# Tuning a minibinder against a DUF4375 protein

The starting design was a 76-residue minibinder, modelled with its last strand lying alongside a strand of its target, a DUF4375 domain-containing protein from Ancylobacter. All structures and outcomes here were computed, and none was confirmed by experiment.

Target sequence: MREDGRDVHLRDILHLLQPRGDLAAWELDHGEEGEFWATAIRGHDIDWAQAIAGTGQRLSGAALRARADTLLQVITGEFRAFEGAAAAPWLSVIAFDSSFYAIETEDEAVLALARQHFIW

Starting design: RKREFELPFREPFEEDFEEGKISLKKEDGYYVLRAEEGVTLRDVKDFLEKLVAKSGKYSSVKDFARDHGGIILISN

Backbone model:
Amino acid sequence: MREDGRDVHLRDILHLLQPRGDLAAWELDHGEEGEFWATAIRGHDIDWAQAIAGTGQRLSGAALRARADTLLQVITGEFRAFEGAAAAPWLSVIAFDSSFYAIETEDEAVLALARQHFIW
Amino acid sequence: RKREFELPFREPFEEDFEEGKISLKKEDGYYVLRAEEGVTLRDVKDFLEKLVAKSGKYSSVKDFARDHGGIILISN
Repeated sequence: MREDGRDVHLRDILHLLQPRGDLAAWELDHGEEGEFWATAIRGHDIDWAQAIAGTGQRLSGAALRARADTLLQVITGEFRAFEGAAAAPWLSVIAFDSSFYAIETEDEAVLALARQHFIW
Repeated sequence: RKREFELPFREPFEEDFEEGKISLKKEDGYYVLRAEEGVTLRDVKDFLEKLVAKSGKYSSVKDFARDHGGIILISN
């Protein structure tokens, strides 16, 4: 039996990454084509994200996940998770052109987990 | 650096597919998209749009992703 309308949302990805993702520090940035854009349950619920995208401001993964519950779809943008004092991100969640999400990481455990959960 | 993209899906395509700097090959139960240096996600989406159109089953990558609930995995 196939479920219609199985769009992947940011909240689904963040939920999968628990608890490790909640403990990371996250930065928001514009997508590769220079924009951050999303739709939300309430029209103004994206203002916080647009205000911090590209600024280097960080928030906990738990805070990001709580706010992601109000987002219907990130159209374009990047979400980078940093652990401890590391200069490079543990992973990036990328929303591309209202079409799909991507996860970029060298962490094979994350890749294996995502492969099992978000299969095409 | 080369980026390796994974599309972990089971059955939507019947054969390997290549175009330009991007190739898609079936490996151990899922498909791996490999791209030369400089390929962007826009390039990957354009490649997938052609693949999806060739399948005749979906009108866009968005519709394909929605129906399957999948994401792209990127490793370096």

The binder's Ile72 and Ile74 paired with the target backbone at Tyr101, Ile103 and Thr105. On one side, the binder's first helix covered target Phe96 and Phe100, with salt bridges to target Glu33 and Asp97. On the other, binder loops and the second helix gathered around target Trp120. The binder's first strand added salt bridges from Arg3 to target Glu104 and from Glu6 to target Arg115.

## 1. Positions 61 and 75

Changing valine 61 to tyrosine and serine 75 to lysine improved predicted binding. The old side chains had only grazed the target. Tyr61, in the second helix, now rested against target Phe100, while Lys75, in the last strand, lay on target Leu111 and formed a salt bridge with Glu108. Longer reach plausibly helped at either site, and this variant became the working design.

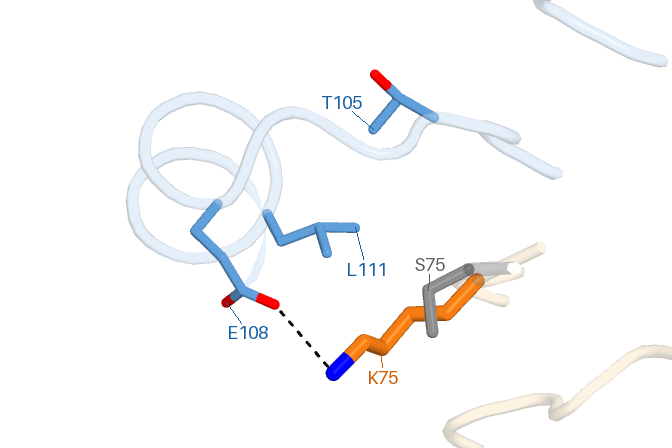
Serine 75 (gray) to lysine (orange), with target Thr105, Glu108 and Leu111 in blue. Only one of the repeated predictions is pictured each time, with dashes for its possible hydrogen bonds; the text goes by what most predictions agree on, which may be fewer bonds.

## 2. Positions 42 and 73

With arginine 42 changed to methionine and leucine 73 to glutamine, the variant ranked far worse. Met42, in the first helix, still met target Phe96 but could not form salt bridges with target Glu33 and Asp97. Leu73 had filled a largely nonpolar target patch of Ile103, Leu111, Ala114 and Arg115, where polar Gln73 retained only Leu111. Either loss could have been responsible, and neither change was kept.

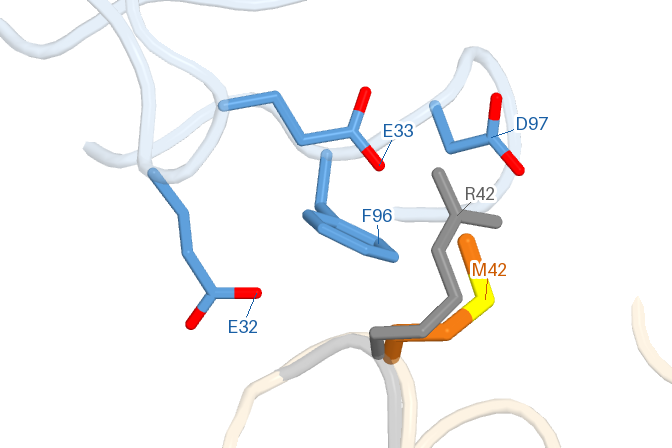
Arginine 42 to methionine, beside target Glu32, Glu33, Phe96 and Asp97.

## 3. Positions 42, 66 and 72

A variant combining arginine 42 to methionine, arginine 66 to valine and isoleucine 72 to valine was expected to be a weaker binder and was set aside. Val72 preserved the strand pairing and the contacts with target Phe100 and Ala102. The likelier cost lay with the arginines, whose salt bridges to target Glu33, Asp97 and Asp7 disappeared.

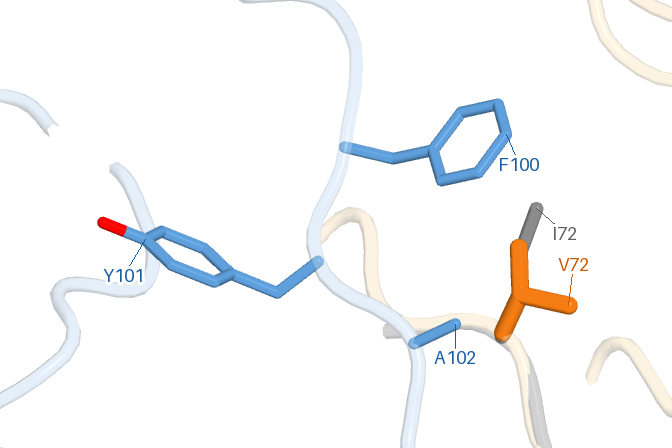
Isoleucine 72 to valine, with target Phe100, Tyr101 and Ala102.

## 4. Positions 66 and 75

Changing arginine 66 to methionine and lysine 75 to tyrosine greatly reduced predicted binding, so the working design stood. Met66 only brushed target Asp7, and Tyr75 stayed on target Leu111 without pairing with Glu108. Neutral side chains appeared to be poor substitutes near these acids, although their separate effects were unresolved.

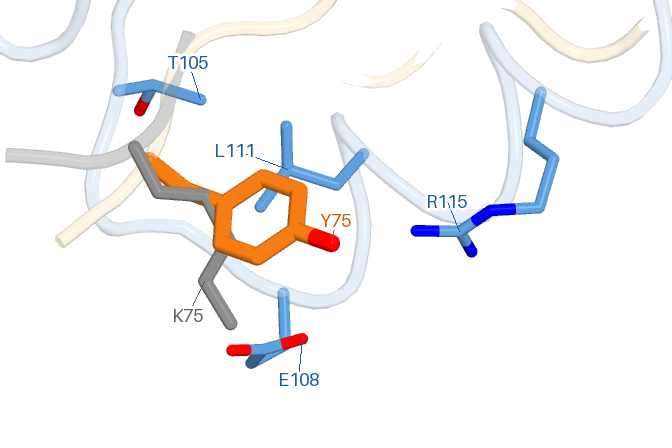
Lysine 75 to tyrosine, near target Thr105, Glu108, Leu111 and Arg115.

## 5. Positions 74 and 76

Together, isoleucine 74 to asparagine and asparagine 76 to leucine were predicted to be deleterious and were dropped. Asn74 maintained the strand pairing and hydrogen-bonded to target Glu104, but lost isoleucine's nonpolar contact with Ala102. At the binder's tip, Leu76 traded a hydrogen bond to target Glu104 for a backbone bond to Thr105. The new bonds apparently did not repay the losses.

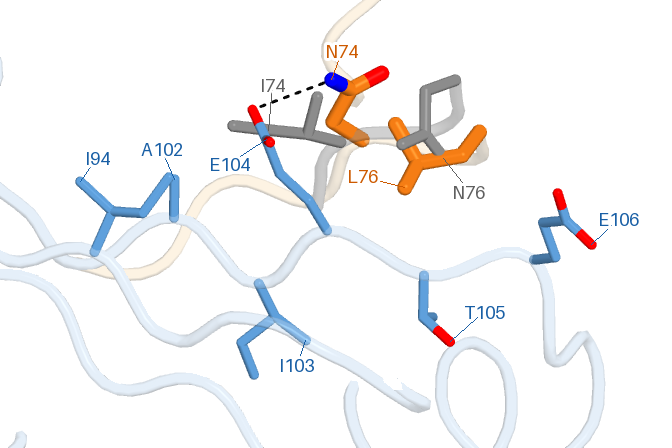
Isoleucine 74 to asparagine and asparagine 76 to leucine, along target Ala102 through Glu106.

## 6. Positions 30, 70 and 75

The variant carrying tyrosine 30 to glutamate, glycine 70 to lysine and lysine 75 to isoleucine ranked worse. Glu30 gave up tyrosine's contact with target Arg115, and Ile75 kept target Leu111 but lost the salt bridge to Glu108. Lys70 paired with target Asp7 while binder Arg66 let go of it, suggesting little net gain there. None was retained.

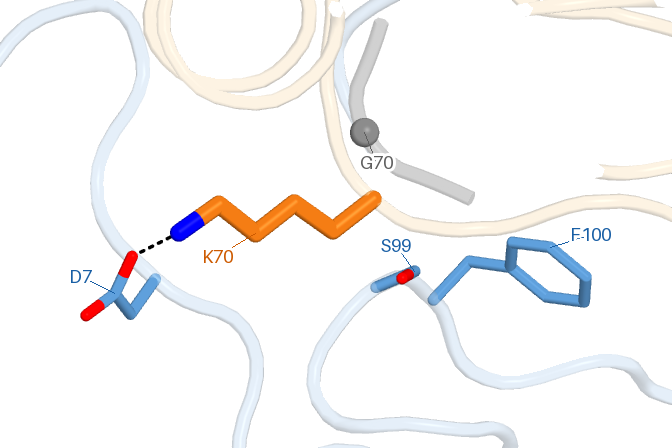
Glycine 70 to lysine, with the old binder laid onto the new pose, near target Asp7, Ser99 and Phe100.

## 7. Positions 3 and 76

When arginine 3 was changed to tyrosine and asparagine 76 to histidine, predicted binding was reduced. His76 reproduced asparagine's contacts with target Glu104, whereas Tyr3 lost the salt bridge to that residue and found no lasting partner. The missing charge was the more plausible cause. Both changes were discarded.

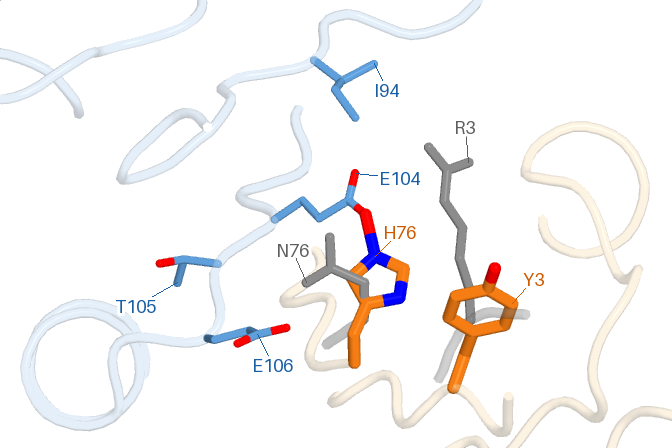
Arginine 3 to tyrosine and asparagine 76 to histidine, around target Ile94, Glu104, Thr105 and Glu106.

## 8. Positions 42, 68 and 69

Arginine 42 to tyrosine, histidine 68 to asparagine and glycine 69 to alanine gave a variant expected to be a much weaker binder, and it was not pursued. The binder's loop positions 68 and 69 only skimmed the target before and after. Tyr42 touched target Glu33 and Phe96 but lacked arginine's salt bridges, again suggesting that this acidic patch favored a positive charge.

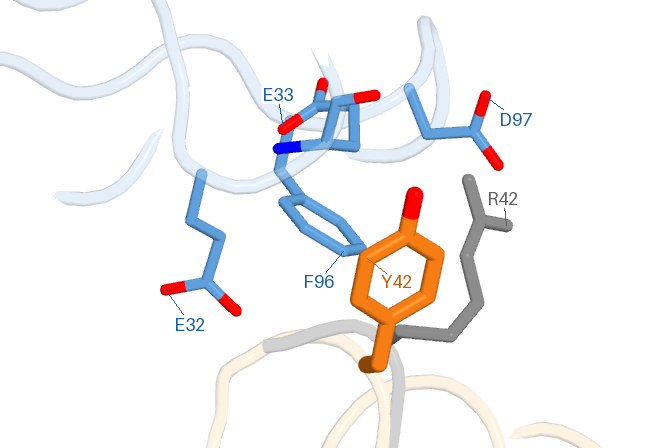
Arginine 42 to tyrosine, beside target Glu32, Glu33, Phe96 and Asp97.

## 9. Position 13

On its own, phenylalanine 13 to threonine was predicted to be deleterious, so phenylalanine stayed. Neither side chain made a persistent target contact from this loop, and the only loss elsewhere was close packing between binder Arg42 and target Glu33. The contacts did not clearly explain the result.

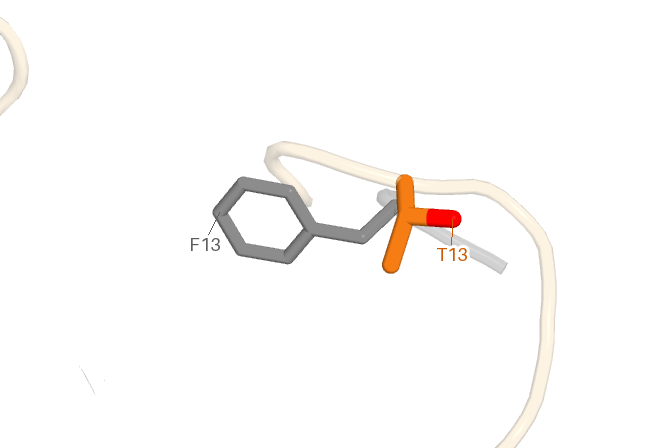
Phenylalanine 13 to threonine, with no target residue near enough to be drawn.

## 10. Positions 61 and 75

Changing tyrosine 61 to leucine and lysine 75 to glutamine produced a variant that ranked worse than the working design. Leu61 no longer rested on target Phe100, while Gln75 lost the salt bridge to target Glu108 and scarcely reached Leu111. This largely undid the contacts gained at these positions in the first variant, so Tyr61 and Lys75 remained.

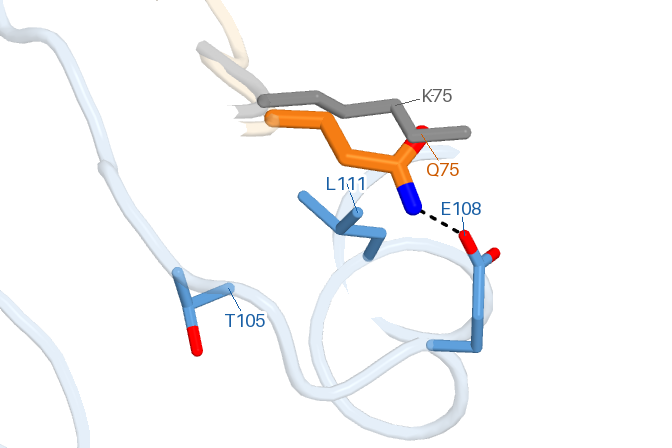
Lysine 75 to glutamine, with target Thr105, Glu108 and Leu111.

## 11. Position 8

Proline 8 to isoleucine reduced predicted binding and was not adopted. Proline had lightly touched target Ile119, and Ile8 gained a backbone hydrogen bond to target Trp120. Distant contacts shifted too, with binder Tyr61 moving from target Phe100 to Ser99. Proline's rigid ring may have helped shape the loop, since the local contacts offered no explanation.

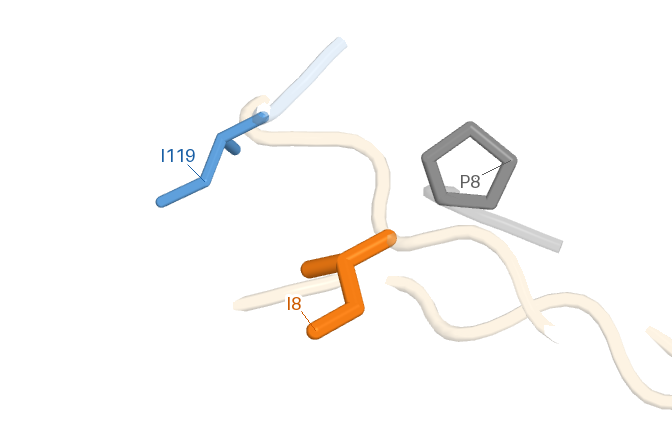
Proline 8 to isoleucine, next to target Ile119.

## 12. Positions 29, 34 and 70

With glycine 29 changed to aspartate, arginine 34 to glutamate and glycine 70 to valine, the variant was expected to be a stronger binder. It became the working design. Val70 placed a nonpolar side chain against target Phe100, and its backbone bonded to target Tyr101 instead of Phe118. Asp29 only grazed target Ile119, and Glu34, like the arginine before it, made no lasting contact. Valine's packing was the most visible gain, but its effect was not isolated.

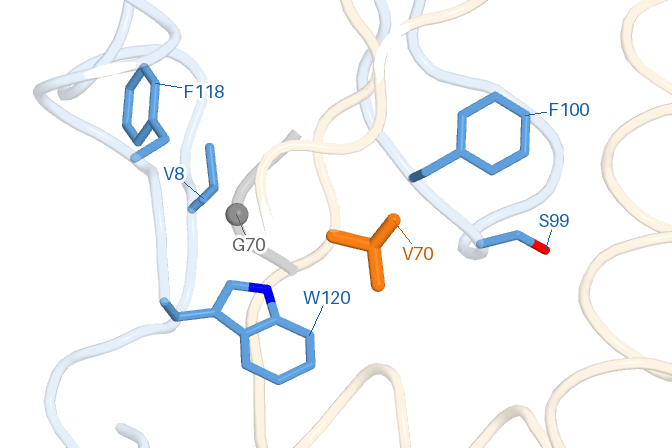
Glycine 70 to valine, among target Val8, Ser99, Phe100, Phe118 and Trp120.

## 13. Positions 11 and 41

The pairing of glutamate 11 to glutamine with leucine 41 to methionine ranked worse and was left behind. Gln11 lost glutamate's contact with target Trp120. In the first helix, Met41 kept target Phe96 and Phe100 but exchanged Ile94 for Glu32. Branched leucine may have fitted that hydrophobic patch better, though the loop change could also have mattered.

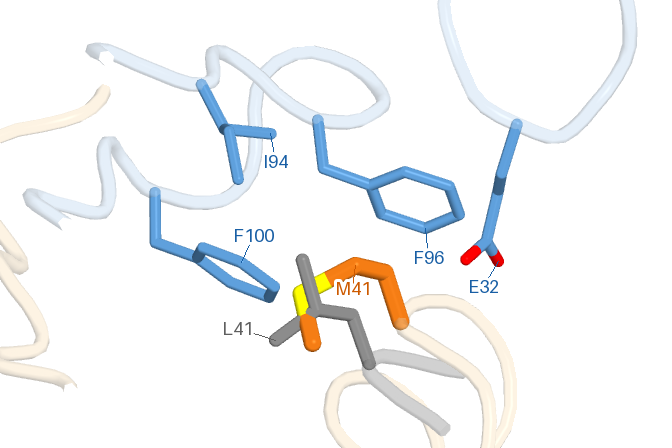
Leucine 41 to methionine, with target Glu32, Ile94, Phe96 and Phe100.

## 14. Position 6

Glutamate 6 to leucine was predicted to be strongly deleterious. Leu6 still lay against target Arg115 but could not form glutamate's salt bridge, and backbone hydrogen bonds from binder Pro8 and His68 to target Trp120 vanished. Because this change came alone, it gave good reason to infer that the charge pair helped anchor this side of the interface. Glutamate was kept.

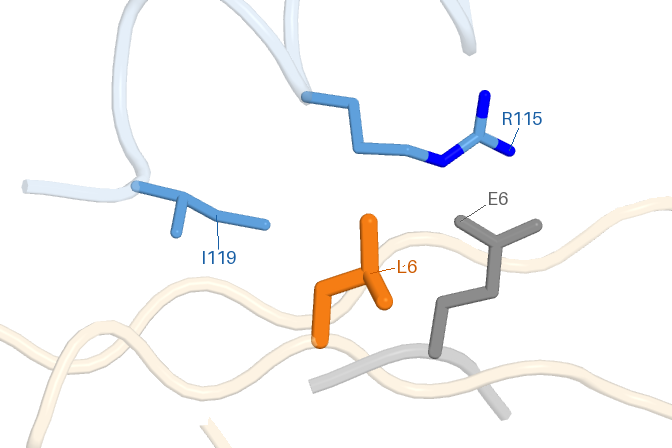
Glutamate 6 to leucine, beside target Arg115 and Ile119.

## 15. Position 9

Changing phenylalanine 9 to serine improved predicted binding, and serine entered the working design. Despite its small size, Ser9 still contacted target Trp120. Binder Phe13 now reached that tryptophan too, and binder Val44 met target Phe100. Removing a bulky ring may have let the loop settle more closely around the target's end.

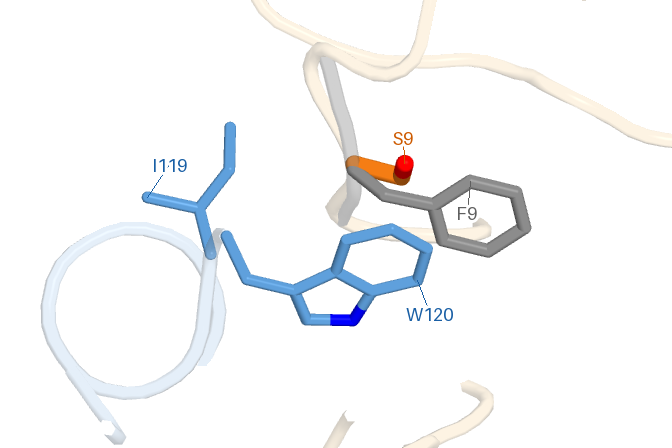
Phenylalanine 9 to serine, near target Ile119 and Trp120.

## 16. Position 10

Arginine 10 to lysine left predicted binding essentially unchanged. Both residues leaned on target Ile119 and made a backbone hydrogen bond with Trp120, so either long, basic side chain seemed to serve. The working design kept arginine.

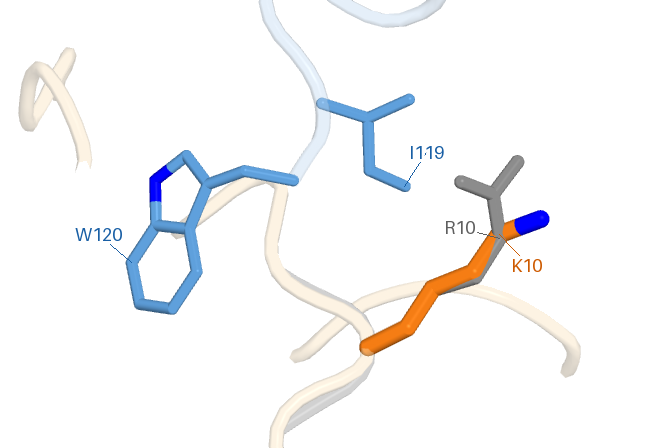
Arginine 10 to lysine, near target Ile119 and Trp120.

## What this target wants from a binder

The best design was variant 15, which ranked far better than the start and had a confidently predicted interface. It carried Ser9, Asp29, Glu34, Tyr61, Val70 and Lys75.

Final design: RKREFELPSREPFEEDFEEGKISLKKEDDYYVLEAEEGVTLRDVKDFLEKLVAKSGKYSSYKDFARDHGVIILIKN

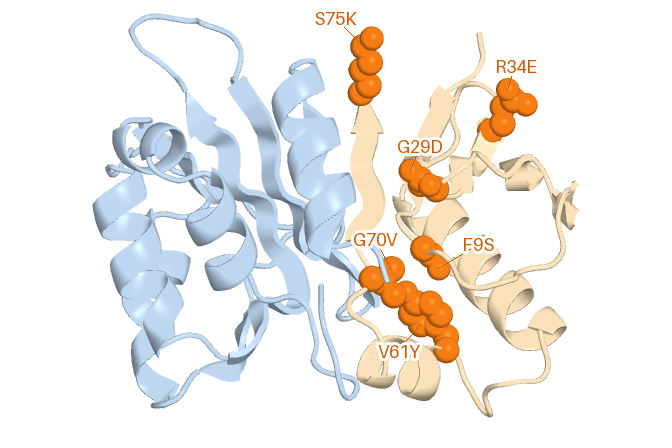
The final complex, with the target in pale blue, the binder in pale orange and side chains that differ from the start as orange spheres.

The predictions favored a hydrophobic binder strand at positions 71 to 74, paired with the target backbone from Tyr101 to Thr105. Around it, they favored nonpolar side chains at binder positions 41 and 70 against target Phe100, with tyrosine at 61 nearby. In the binder loop beside target Trp120, they preferred proline at 8, phenylalanine at 13 and a small serine over phenylalanine at 9, while accepting arginine or lysine at 10.

They also favored complementary charges around this core. The clearest case was binder Glu6 opposite target Arg115. Variants with several changes further supported binder Arg42 opposite target Glu33 and Asp97, Lys75 opposite target Glu108, and Arg3 opposite target Glu104. By these predictions, the changes to avoid were neutralizing those charges, making the strand's hydrophobic positions polar, and treating a loop residue as free to vary merely because it made little contact.